Student: The target is a four-helix bundle protein from Pseudomonadota, possibly one domain of a longer chain. The binder is a minibinder of 65 residues.
Target sequence: MERVSRATQHNHRKLLAWQEAMNLVESVYQIAARFPKDELFGLTAQLRRSAVSVPSNIAEGAGRNSSKELVQFLGIASGSLAELDTQLEIASRLGYVEVDAGVFQQASRVGQLLVALRRSLKNRIS
Starting binder: MKYEDLTPEQLPLARAWMAFIILYNNSGDPEKRAEAEKGMEELRRELKETGLDLTPEEVERAFDR

The two are predicted to dock like this:
């Protein structure tokens, strides 16, 4: 039995959900950099950790060898995204984020990609 | 063909197929490879029903940046 290591080295990069999650990370970092300096080790750090966790869990699942495990890690990624969405809403209510259409729409798009992929894979686990 | 060329009906099938290609390539376990291969075969059949017959290599290229 032979594995093609080159495909494994770049596997997650071919997942649209991962690509969009990486774009979301960049946007979150840019937005959080404008938060009050008092938040540096509070909300700013929390937002950035949650954002990074999304593509990290997608990549982890893509590095596994079963659709069941991939679905599991996509679920964890969805949880991190929900955490990030909540933190973005907190930031908005505190007046740190004025434009909610951009980053909120990016988060929504990543969520939809995760739901659609998880659903497609779950329909074929059995 | 690129994934942007796929219809809203075809795109989810191709995305799931790409995921099974990844899982197939990751596995050293014959049982896990067979499960991934079954997923790929089902998705290929479903895409054919939409009028599109792709090879696995064509699916991979559809998601190249």
């Amino acid at each position: 039995m032979e594995r093609v290591s080159r495909a494994t080295q770049h596997n997650h990069r071919k997942l649209l959900a991962w690509q969009e999650a990486m774009n979301l990370v960049e946007s979150v970092y840019q937005i959080a950099a404008r938060f009050p300096k008092d938040e540096l080790f509070g909300l700013t750090a929390q937002l950035r950790r949650s954002a990074v966790s999304v593509p990290s869990n997608i990549a982890e699942g893509a590095g596994r060898n079963s659709s069941k495990e991939l679905v599991q890690f996509l679920g964890i990624a969805s949880g991190s995204l929900a955490e990030l969405d909540t933190q973005l809403e907190i930031a908005s209510r505190l007046g740190y984020v004025e434009v909610d259409a951009g980053v909120f729409q990016q988060a929504s798009r990543v969520g939809q990609l995760l739901v659609a992929l998880r659903r497609s894979l779950k329909n074929r686990i059995s | 063909m690129k994934y942007e060329d796929l219809t809203p009906e075809q795109l989810p099938l191709a995305r799931a197929w790409m995921a099974f290609i990844i899982l197939y390539n990751n596995s050293g376990d014959p049982e896990k490879r067979a499960e991934a291969e079954k997923g790929m075969e089902e998705l290929r059949r479903e895409l054919k029903e939409t009028g599109l017959d792709l090879t696995p290599e064509e699916v991979e290229r559809a998601f190249d940046r």
Which part of the target does the binder sit on?

Tutor: In the starting model, it covers a face built mostly from helices. The target offers greasy side chains there, among them L15, L16, A62, L70, L113 and L121. Around them are polar residues such as N11, N65, S66 and S67, and positive charges at K14 and R124. Every structure and every outcome we discuss comes from a computer model, not from a laboratory measurement.

Student: Trial 1 makes two substitutions in the starting design, D29→E and E46→Q. Tighter or looser binding?

Tutor: Much looser, by the prediction, so the starting design remains the parent. D29 is in a loop and has no steady contact with the target. E46, on the binder's second helix, forms a salt bridge with the target's R124. With both changes in place, the model cannot settle on how the binder docks. Glutamine has no charge to pair with R124, which may be part of the reason, but the trial doesn't separate the two substitutions.

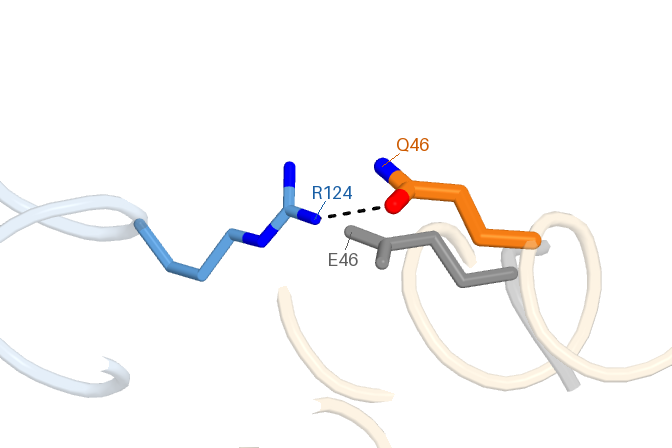
E46→Q on the binder, with the old side chain in gray, the new one in orange and the target's R124 in blue. Dashes in these pictures mark polar contacts in a single prediction; the description keeps to bonds found in a majority of the models.

Student: Trial 2 is P12→E. Is that variant expected to keep, gain or lose binding?

Tutor: It is predicted to gain binding, and it becomes the parent. Position 12 is on the binder's first helix. The proline there has only slight contact with the target's S120, whereas E12 hydrogen-bonds to it. A polar, charged side chain probably suits this spot because it can reach a polar partner that proline's side chain cannot bond to.

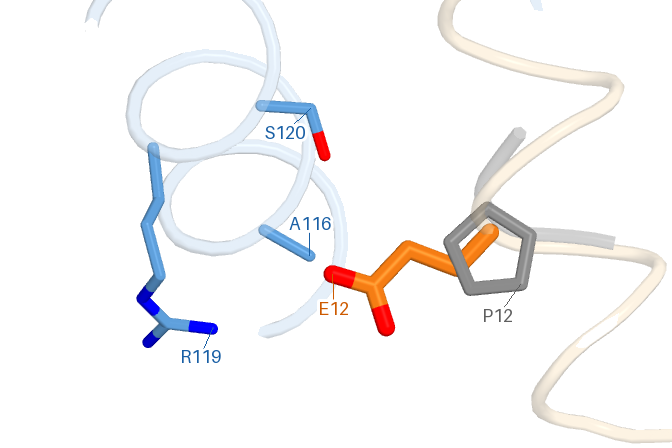
P12→E on the binder, near the target's A116, R119 and S120.

Student: Trial 3 puts Y3→R into that parent. Which direction does the predicted affinity move?

Tutor: Sharply downward, and the parent stays. Y3, in a loop near the start of the binder, lays its ring against the target's L16. The arginine hydrogen-bonds to the target's Q19 instead, and the binder's F63 also loses its contact with L16. The likely reason is that a charged side chain is a poor substitute for an aromatic one beside a leucine, and the new hydrogen bond doesn't make up for it.

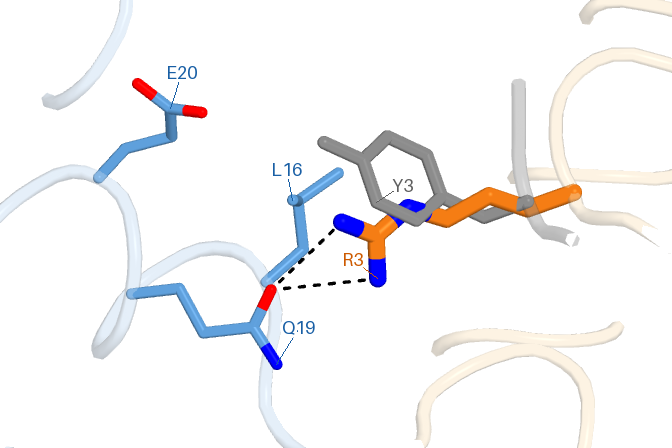
Y3→R on the binder, near the target's L16, Q19 and E20.

Student: Quick question on trial 4: does L23→N make the binder bind better?

Tutor: No, it is predicted to bind far worse, and the parent is unchanged. L23, on the first helix, nestles among the target's N65, S66, S67 and L70. With asparagine there, no docking can be predicted with confidence. Asparagine is polar and presumably gives up the greasy contact with L70.

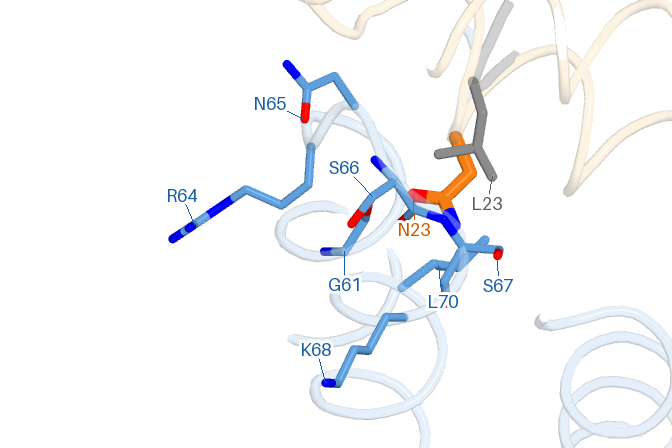
L23→N on the binder, laid onto the earlier design's pose, near the target's N65, S66, S67 and L70.

Student: Trial 5 is L43→K. What is its effect on binding?

Tutor: Negative, and strongly so in the prediction; the parent holds. L43, on the second helix, rests against the target's R124. Once it is lysine, the model loses its grip on the docking. Two positive charges side by side would repel, which is a reasonable explanation.

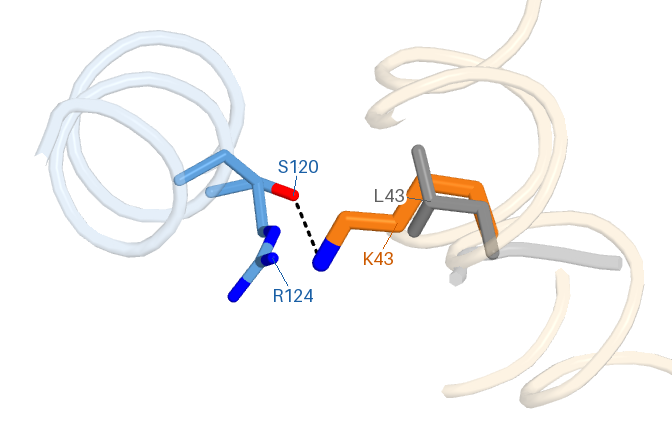
L43→K on the binder, near the target's S120 and R124.

Student: Trial 6 is I22→N. Tighter or looser?

Tutor: Far looser, as predicted, so the parent carries on. I22 is on the first helix and fits against the target's N11, L15 and A62. The asparagine variant has no reliable docked position. Swapping a greasy side chain for a polar one next to L15 and A62 probably costs too much.

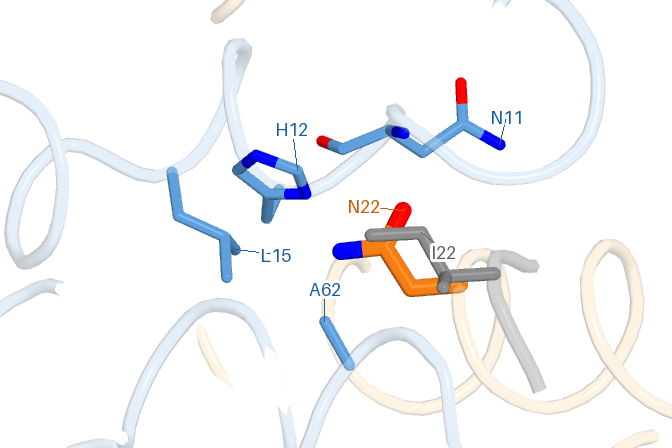
I22→N on the binder, near the target's N11, L15 and A62.

Student: And trial 7, N26→Y: is it expected to keep, gain or lose binding?

Tutor: To lose it, by a wide margin, and the parent stays. N26, further along the first helix, hydrogen-bonds through its side chain to the target's backbone at A62 and R64, and also touches N65. The tyrosine version gives no dependable docking. Tyrosine is much larger and lacks asparagine's amide group, so it probably can't take over that role.

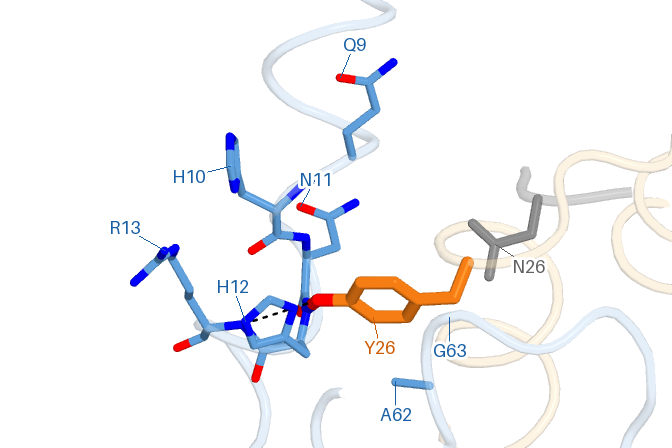
N26→Y on the binder, near the target's N11, A62 and G63.

Student: Trial 8 pairs M40→Q with L43→A. Which way does the affinity go?

Tutor: Downward in the prediction, though less drastically than in the last few trials. The parent is kept. Both positions are on the second helix. Residue 40 has no steady contact with the target, either as methionine or as glutamine. L43 loses its contact with R124 when it shrinks to alanine. Alanine may simply be too small to reach, but from this trial alone the loss belongs to the pair.

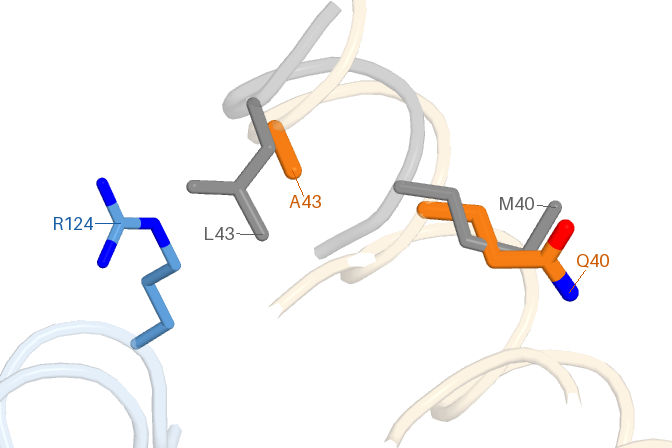
M40→Q and L43→A on the binder, near the target's R124.

Student: Quick question, trial 9: does Y24→L help the binder hold the target?

Tutor: No, the prediction is far worse binding, and the parent remains. Y24 is on the first helix, and neither the tyrosine nor the leucine has a steady contact with the target. The contacts therefore don't explain this result.

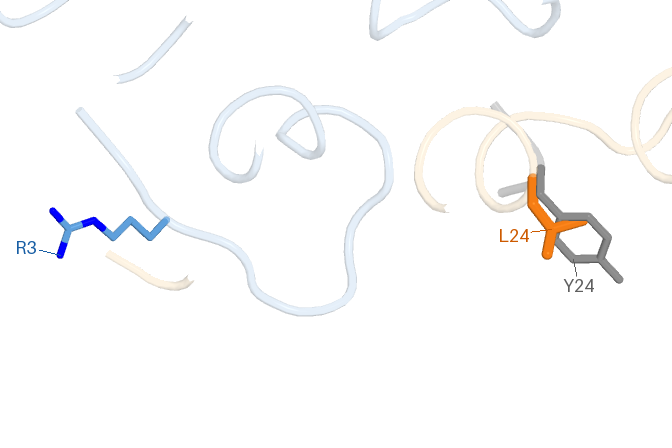
Y24→L on the binder, near the target's R3.

Student: Trial 10 combines A16→G and D64→G. Its effect?

Tutor: Negative, with a large predicted loss, so the parent stands. A16, on the first helix, has only light contact with the target's L117, S120 and L121, and glycine keeps that. D64, in the loop at the binder's end, loses its salt bridge with the target's K14. Elsewhere, Y3 comes away from L16, F63 from K14, and E12 trades its hydrogen bond with S120 for contact with A116. Glycine has no charge to offer K14, which may contribute, but the two substitutions can't be told apart.

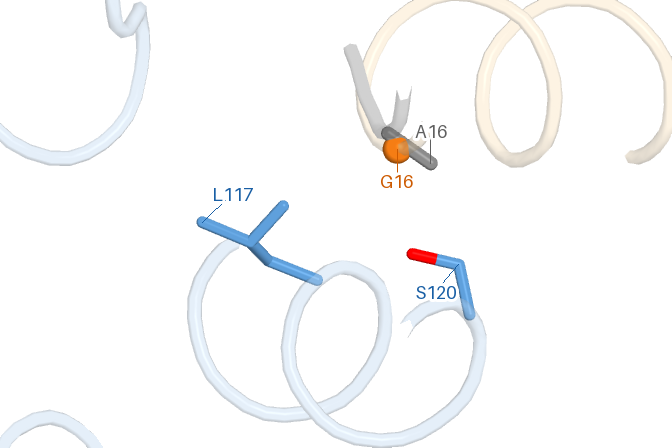
A16→G on the binder, near the target's L117 and S120.

Student: Trial 11 is another pair, K32→R with E46→N. Tighter or looser?

Tutor: Much looser, according to the model, and the parent is retained. Both residues are on the second helix. K32 sits against the target's S66, while R32 has only a faint contact with N65. E46 gives up its salt bridge with R124, and N46 hardly meets that residue. Losing the negative charge opposite R124 is a plausible cause, though the lysine change came along with it.

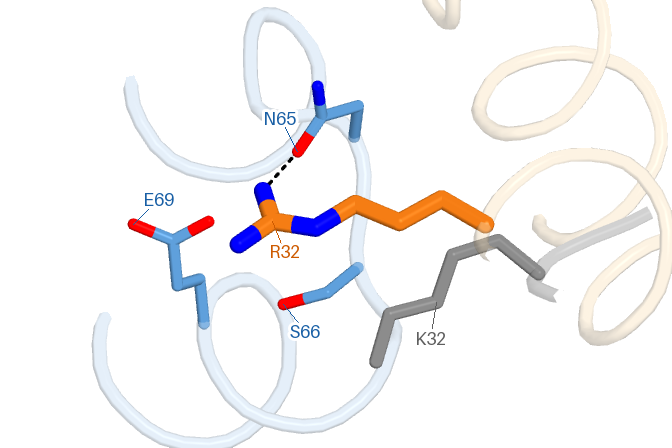
K32→R on the binder, near the target's N65, S66 and E69.

Student: Trial 12 is E42→Y. Would this variant keep, gain or lose binding?

Tutor: It is expected to lose a great deal, so the parent stays. In the parent, E42, on the second helix, forms a salt bridge with the target's R124. With tyrosine, the model finds no docking it can trust. Tyrosine carries no negative charge to pair with the arginine, which probably matters here.

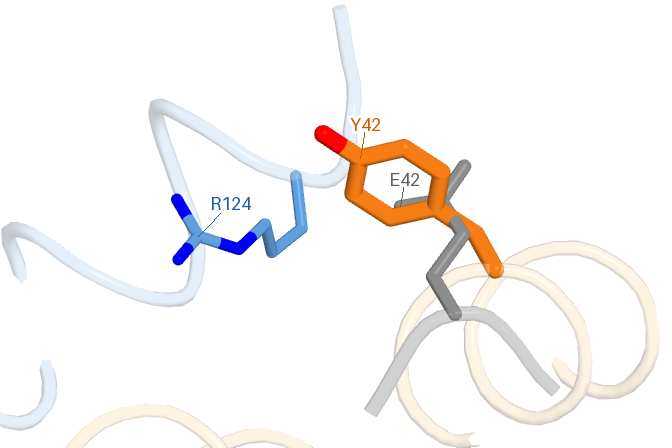
E42→Y on the binder, near the target's R124.

Student: Trial 13 takes M40→Q by itself. Which direction does the affinity move?

Tutor: Upward, in the prediction, and this variant becomes the parent. Neither methionine nor glutamine at position 40 has a steady contact with the target, so the contacts don't account for the gain. The trial does shed light on trial 8: since M40→Q helps alone, L43→A was probably the costly half of that pair.

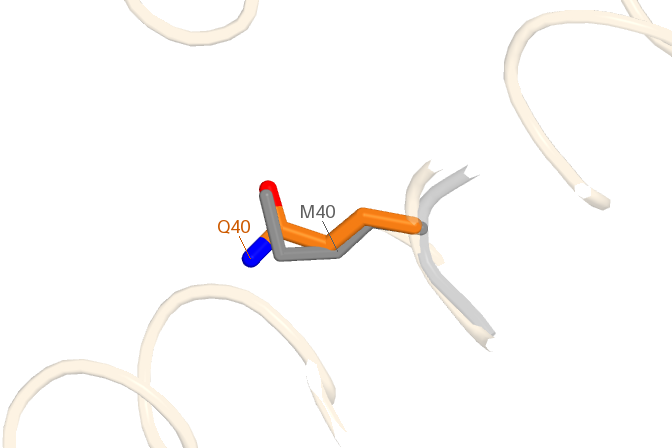
M40→Q on the binder, with no target residue close enough to be drawn.

Student: Quick question about trial 14: does N26→S make the new parent bind better?

Tutor: No, it is predicted to bind far worse, and the parent doesn't change. The serine still hydrogen-bonds to the target's backbone at R64, but the bond to A62's backbone and the contact with N65 are gone. Nearby, R15 drops its hydrogen bond to L113's backbone and L23 its contact with N65, while L11 gains contact with L16. Serine is shorter than asparagine and likely can't span both backbone partners.

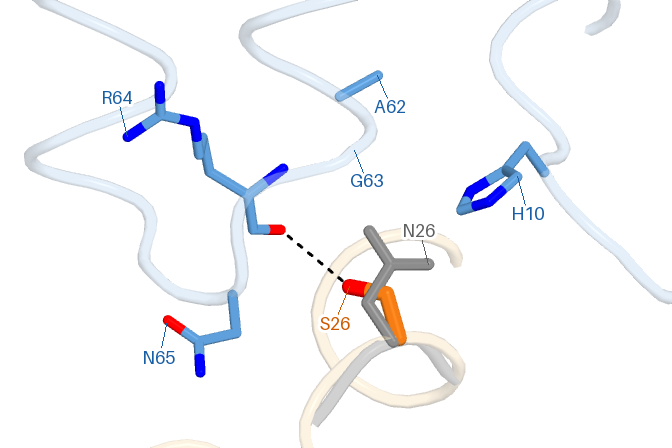
N26→S on the binder, near the target's A62, R64 and N65.

Student: Trial 15 is F63→R. What does it do?

Tutor: Harm, and a lot of it in the prediction; the parent survives. F63, on the third helix, sits against the target's K14 and L16, and its backbone hydrogen-bonds to Q19. The arginine has no steady contact at all. Y3 also loses L16, R15 its bond to L113's backbone, and D64 its salt bridge with K14. E60 picks up a salt bridge with K14, E12 touches A116 and F20 touches S67, but these gains don't rescue the design. A positive side chain is probably unwelcome beside K14.

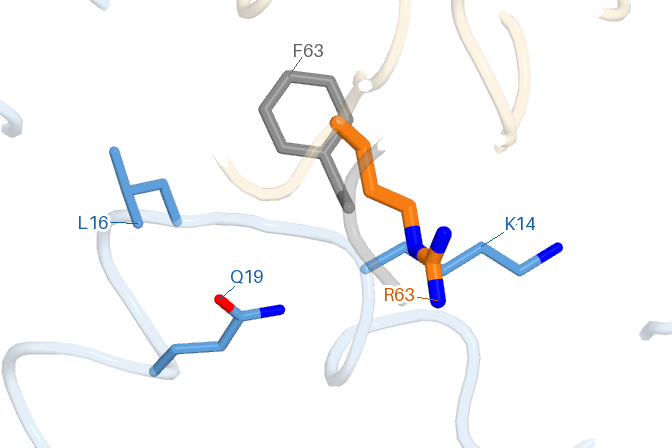
F63→R on the binder, near the target's K14, L16 and Q19.

Student: Trial 16 returns to position 22 with I22→Y. Tighter or looser?

Tutor: Far looser, the model predicts, and the parent stays. The isoleucine fits against N11, L15 and A62; with tyrosine, the docking is again uncertain. Asparagine failed here in the predictions as a polar residue, and tyrosine is probably too bulky.

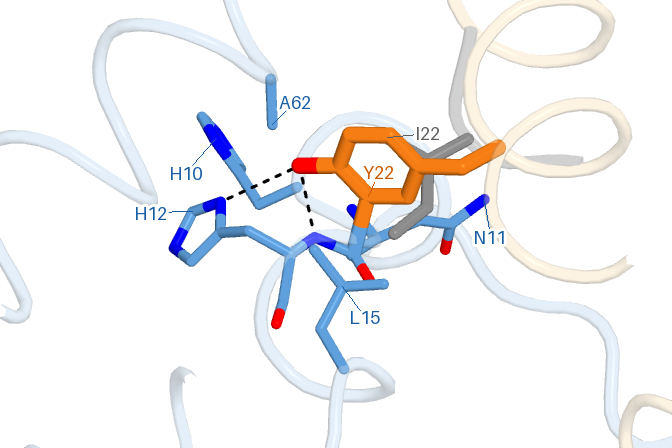
I22→Y on the binder, near the target's N11, L15 and A62.

Student: Trial 17 is R15→W. Is it expected to keep, gain or lose binding?

Tutor: To lose it heavily, so the parent is kept. R15, on the first helix, lies along the target's L16 and L113 and hydrogen-bonds to L113's backbone. The tryptophan keeps both neighbors and adds A116 and L117, and L11 gains L16. The contact count looks richer, yet the hydrogen bond is gone. Perhaps this spot needs a side chain that can bond to the backbone, which the greasy bulk doesn't replace.

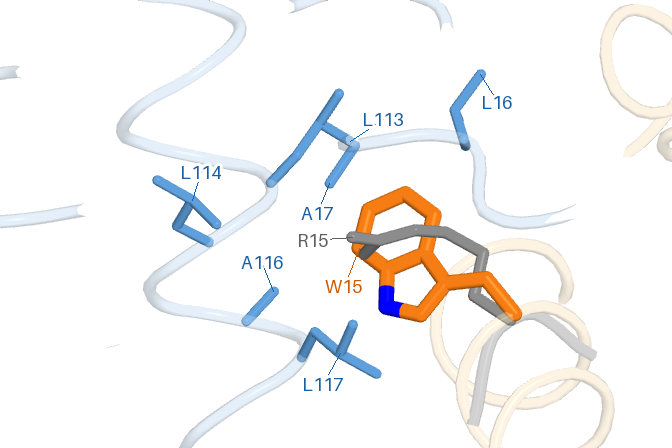
R15→W on the binder, near the target's L16, L113, A116 and L117.

Student: Trial 18 is R65→T. Which direction does the affinity go?

Tutor: Nowhere much; the prediction is about the same, and the parent stays. R65 is the binder's last residue, in a loop, and rests against the target's Q19. The threonine does so too. That shared contact fits the flat result, and suggests the arginine's charge isn't essential here.

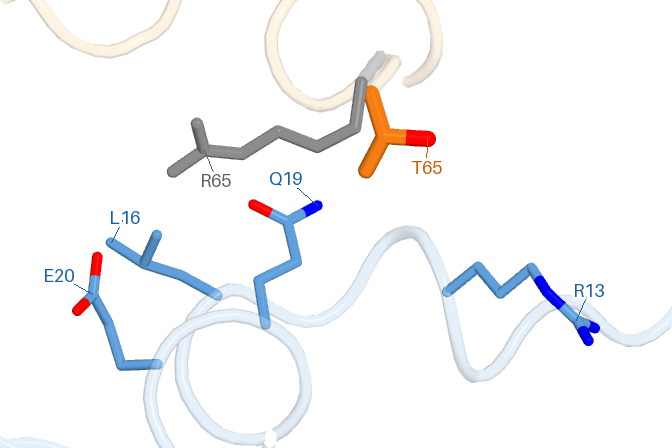
R65→T on the binder, near the target's R13, L16, Q19 and E20.

Student: Quick question on trial 19, which joins L6→F and R15→Q: does the binder hold the target better?

Tutor: Yes, binding is predicted to improve, and this variant becomes the parent. Residue 6, in a loop, has no steady contact before or after. Q15 leaves L113 but hydrogen-bonds to the target's backbone at K14 and L16, and touches L15 and L16. Around it, L11 gains L16, E12 gains A116 and F20 gains S67. Glutamine is polar enough to bond with the backbone without carrying a charge, which may suit the spot, but L6→F could share the credit.

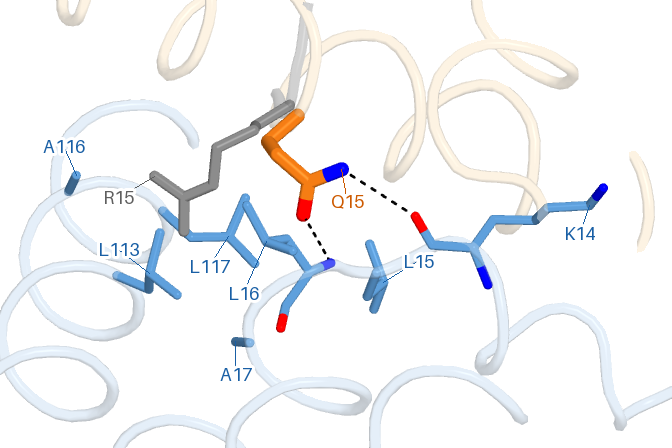
R15→Q on the binder, near the target's K14, L15, L16 and L113.

Student: Which design ends up as the overall best?

Tutor: The one from trial 19. It carries P12→E, M40→Q, L6→F and R15→Q, and is predicted to bind far better than the starting design.
Final binder: MKYEDFTPEQLELAQAWMAFIILYNNSGDPEKRAEAEKGQEELRRELKETGLDLTPEEVERAFDR

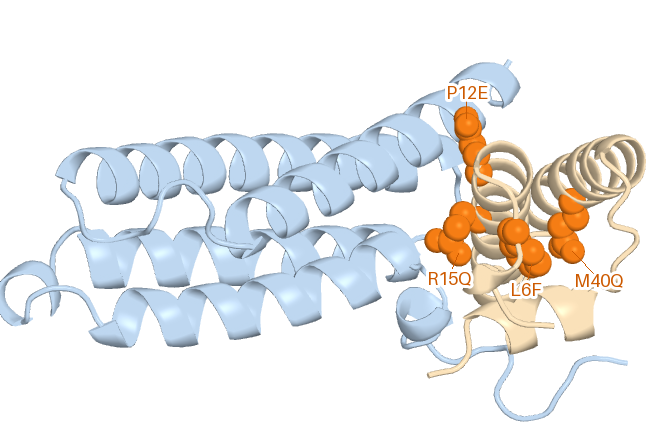
The whole final complex, with the target in pale blue, the binder in pale orange, and the side chains that differ from the start as orange spheres.

Student: So what does this target want from a binder?

Tutor: The predictions favor a greasy first helix with a few well-placed polar groups. I22 should stay a mid-sized, greasy side chain against L15 and A62, since both a polar and a bulky aromatic replacement fail. L23 should stay greasy near L70. N26 looks finely matched to the target's backbone at A62 and R64, as neither a larger nor a shorter side chain replaces it. Position 12 favors glutamate near S120. Position 15 seems to favor a side chain that bonds to the backbone over a large greasy one, though glutamine was only tried alongside L6→F.

Beyond that helix, aromatic residues at 3 and 63 suit the area around L16 and K14, and arginine does badly at both. On the second helix, L43 should stay greasy and long enough to reach R124. Negative charge facing R124 is favored at 42 and probably at 46, though 46 was only changed in pairs. D64 opposite K14 is likewise worth keeping, with the same doubt.

What to avoid is positive charge beside K14 or R124, and polar swaps in the greasy patches. Position 65 is forgiving, at least toward threonine. Finally, Y24 and M40 show that residues without steady target contacts can still shift the prediction, for reasons the contacts don't reveal.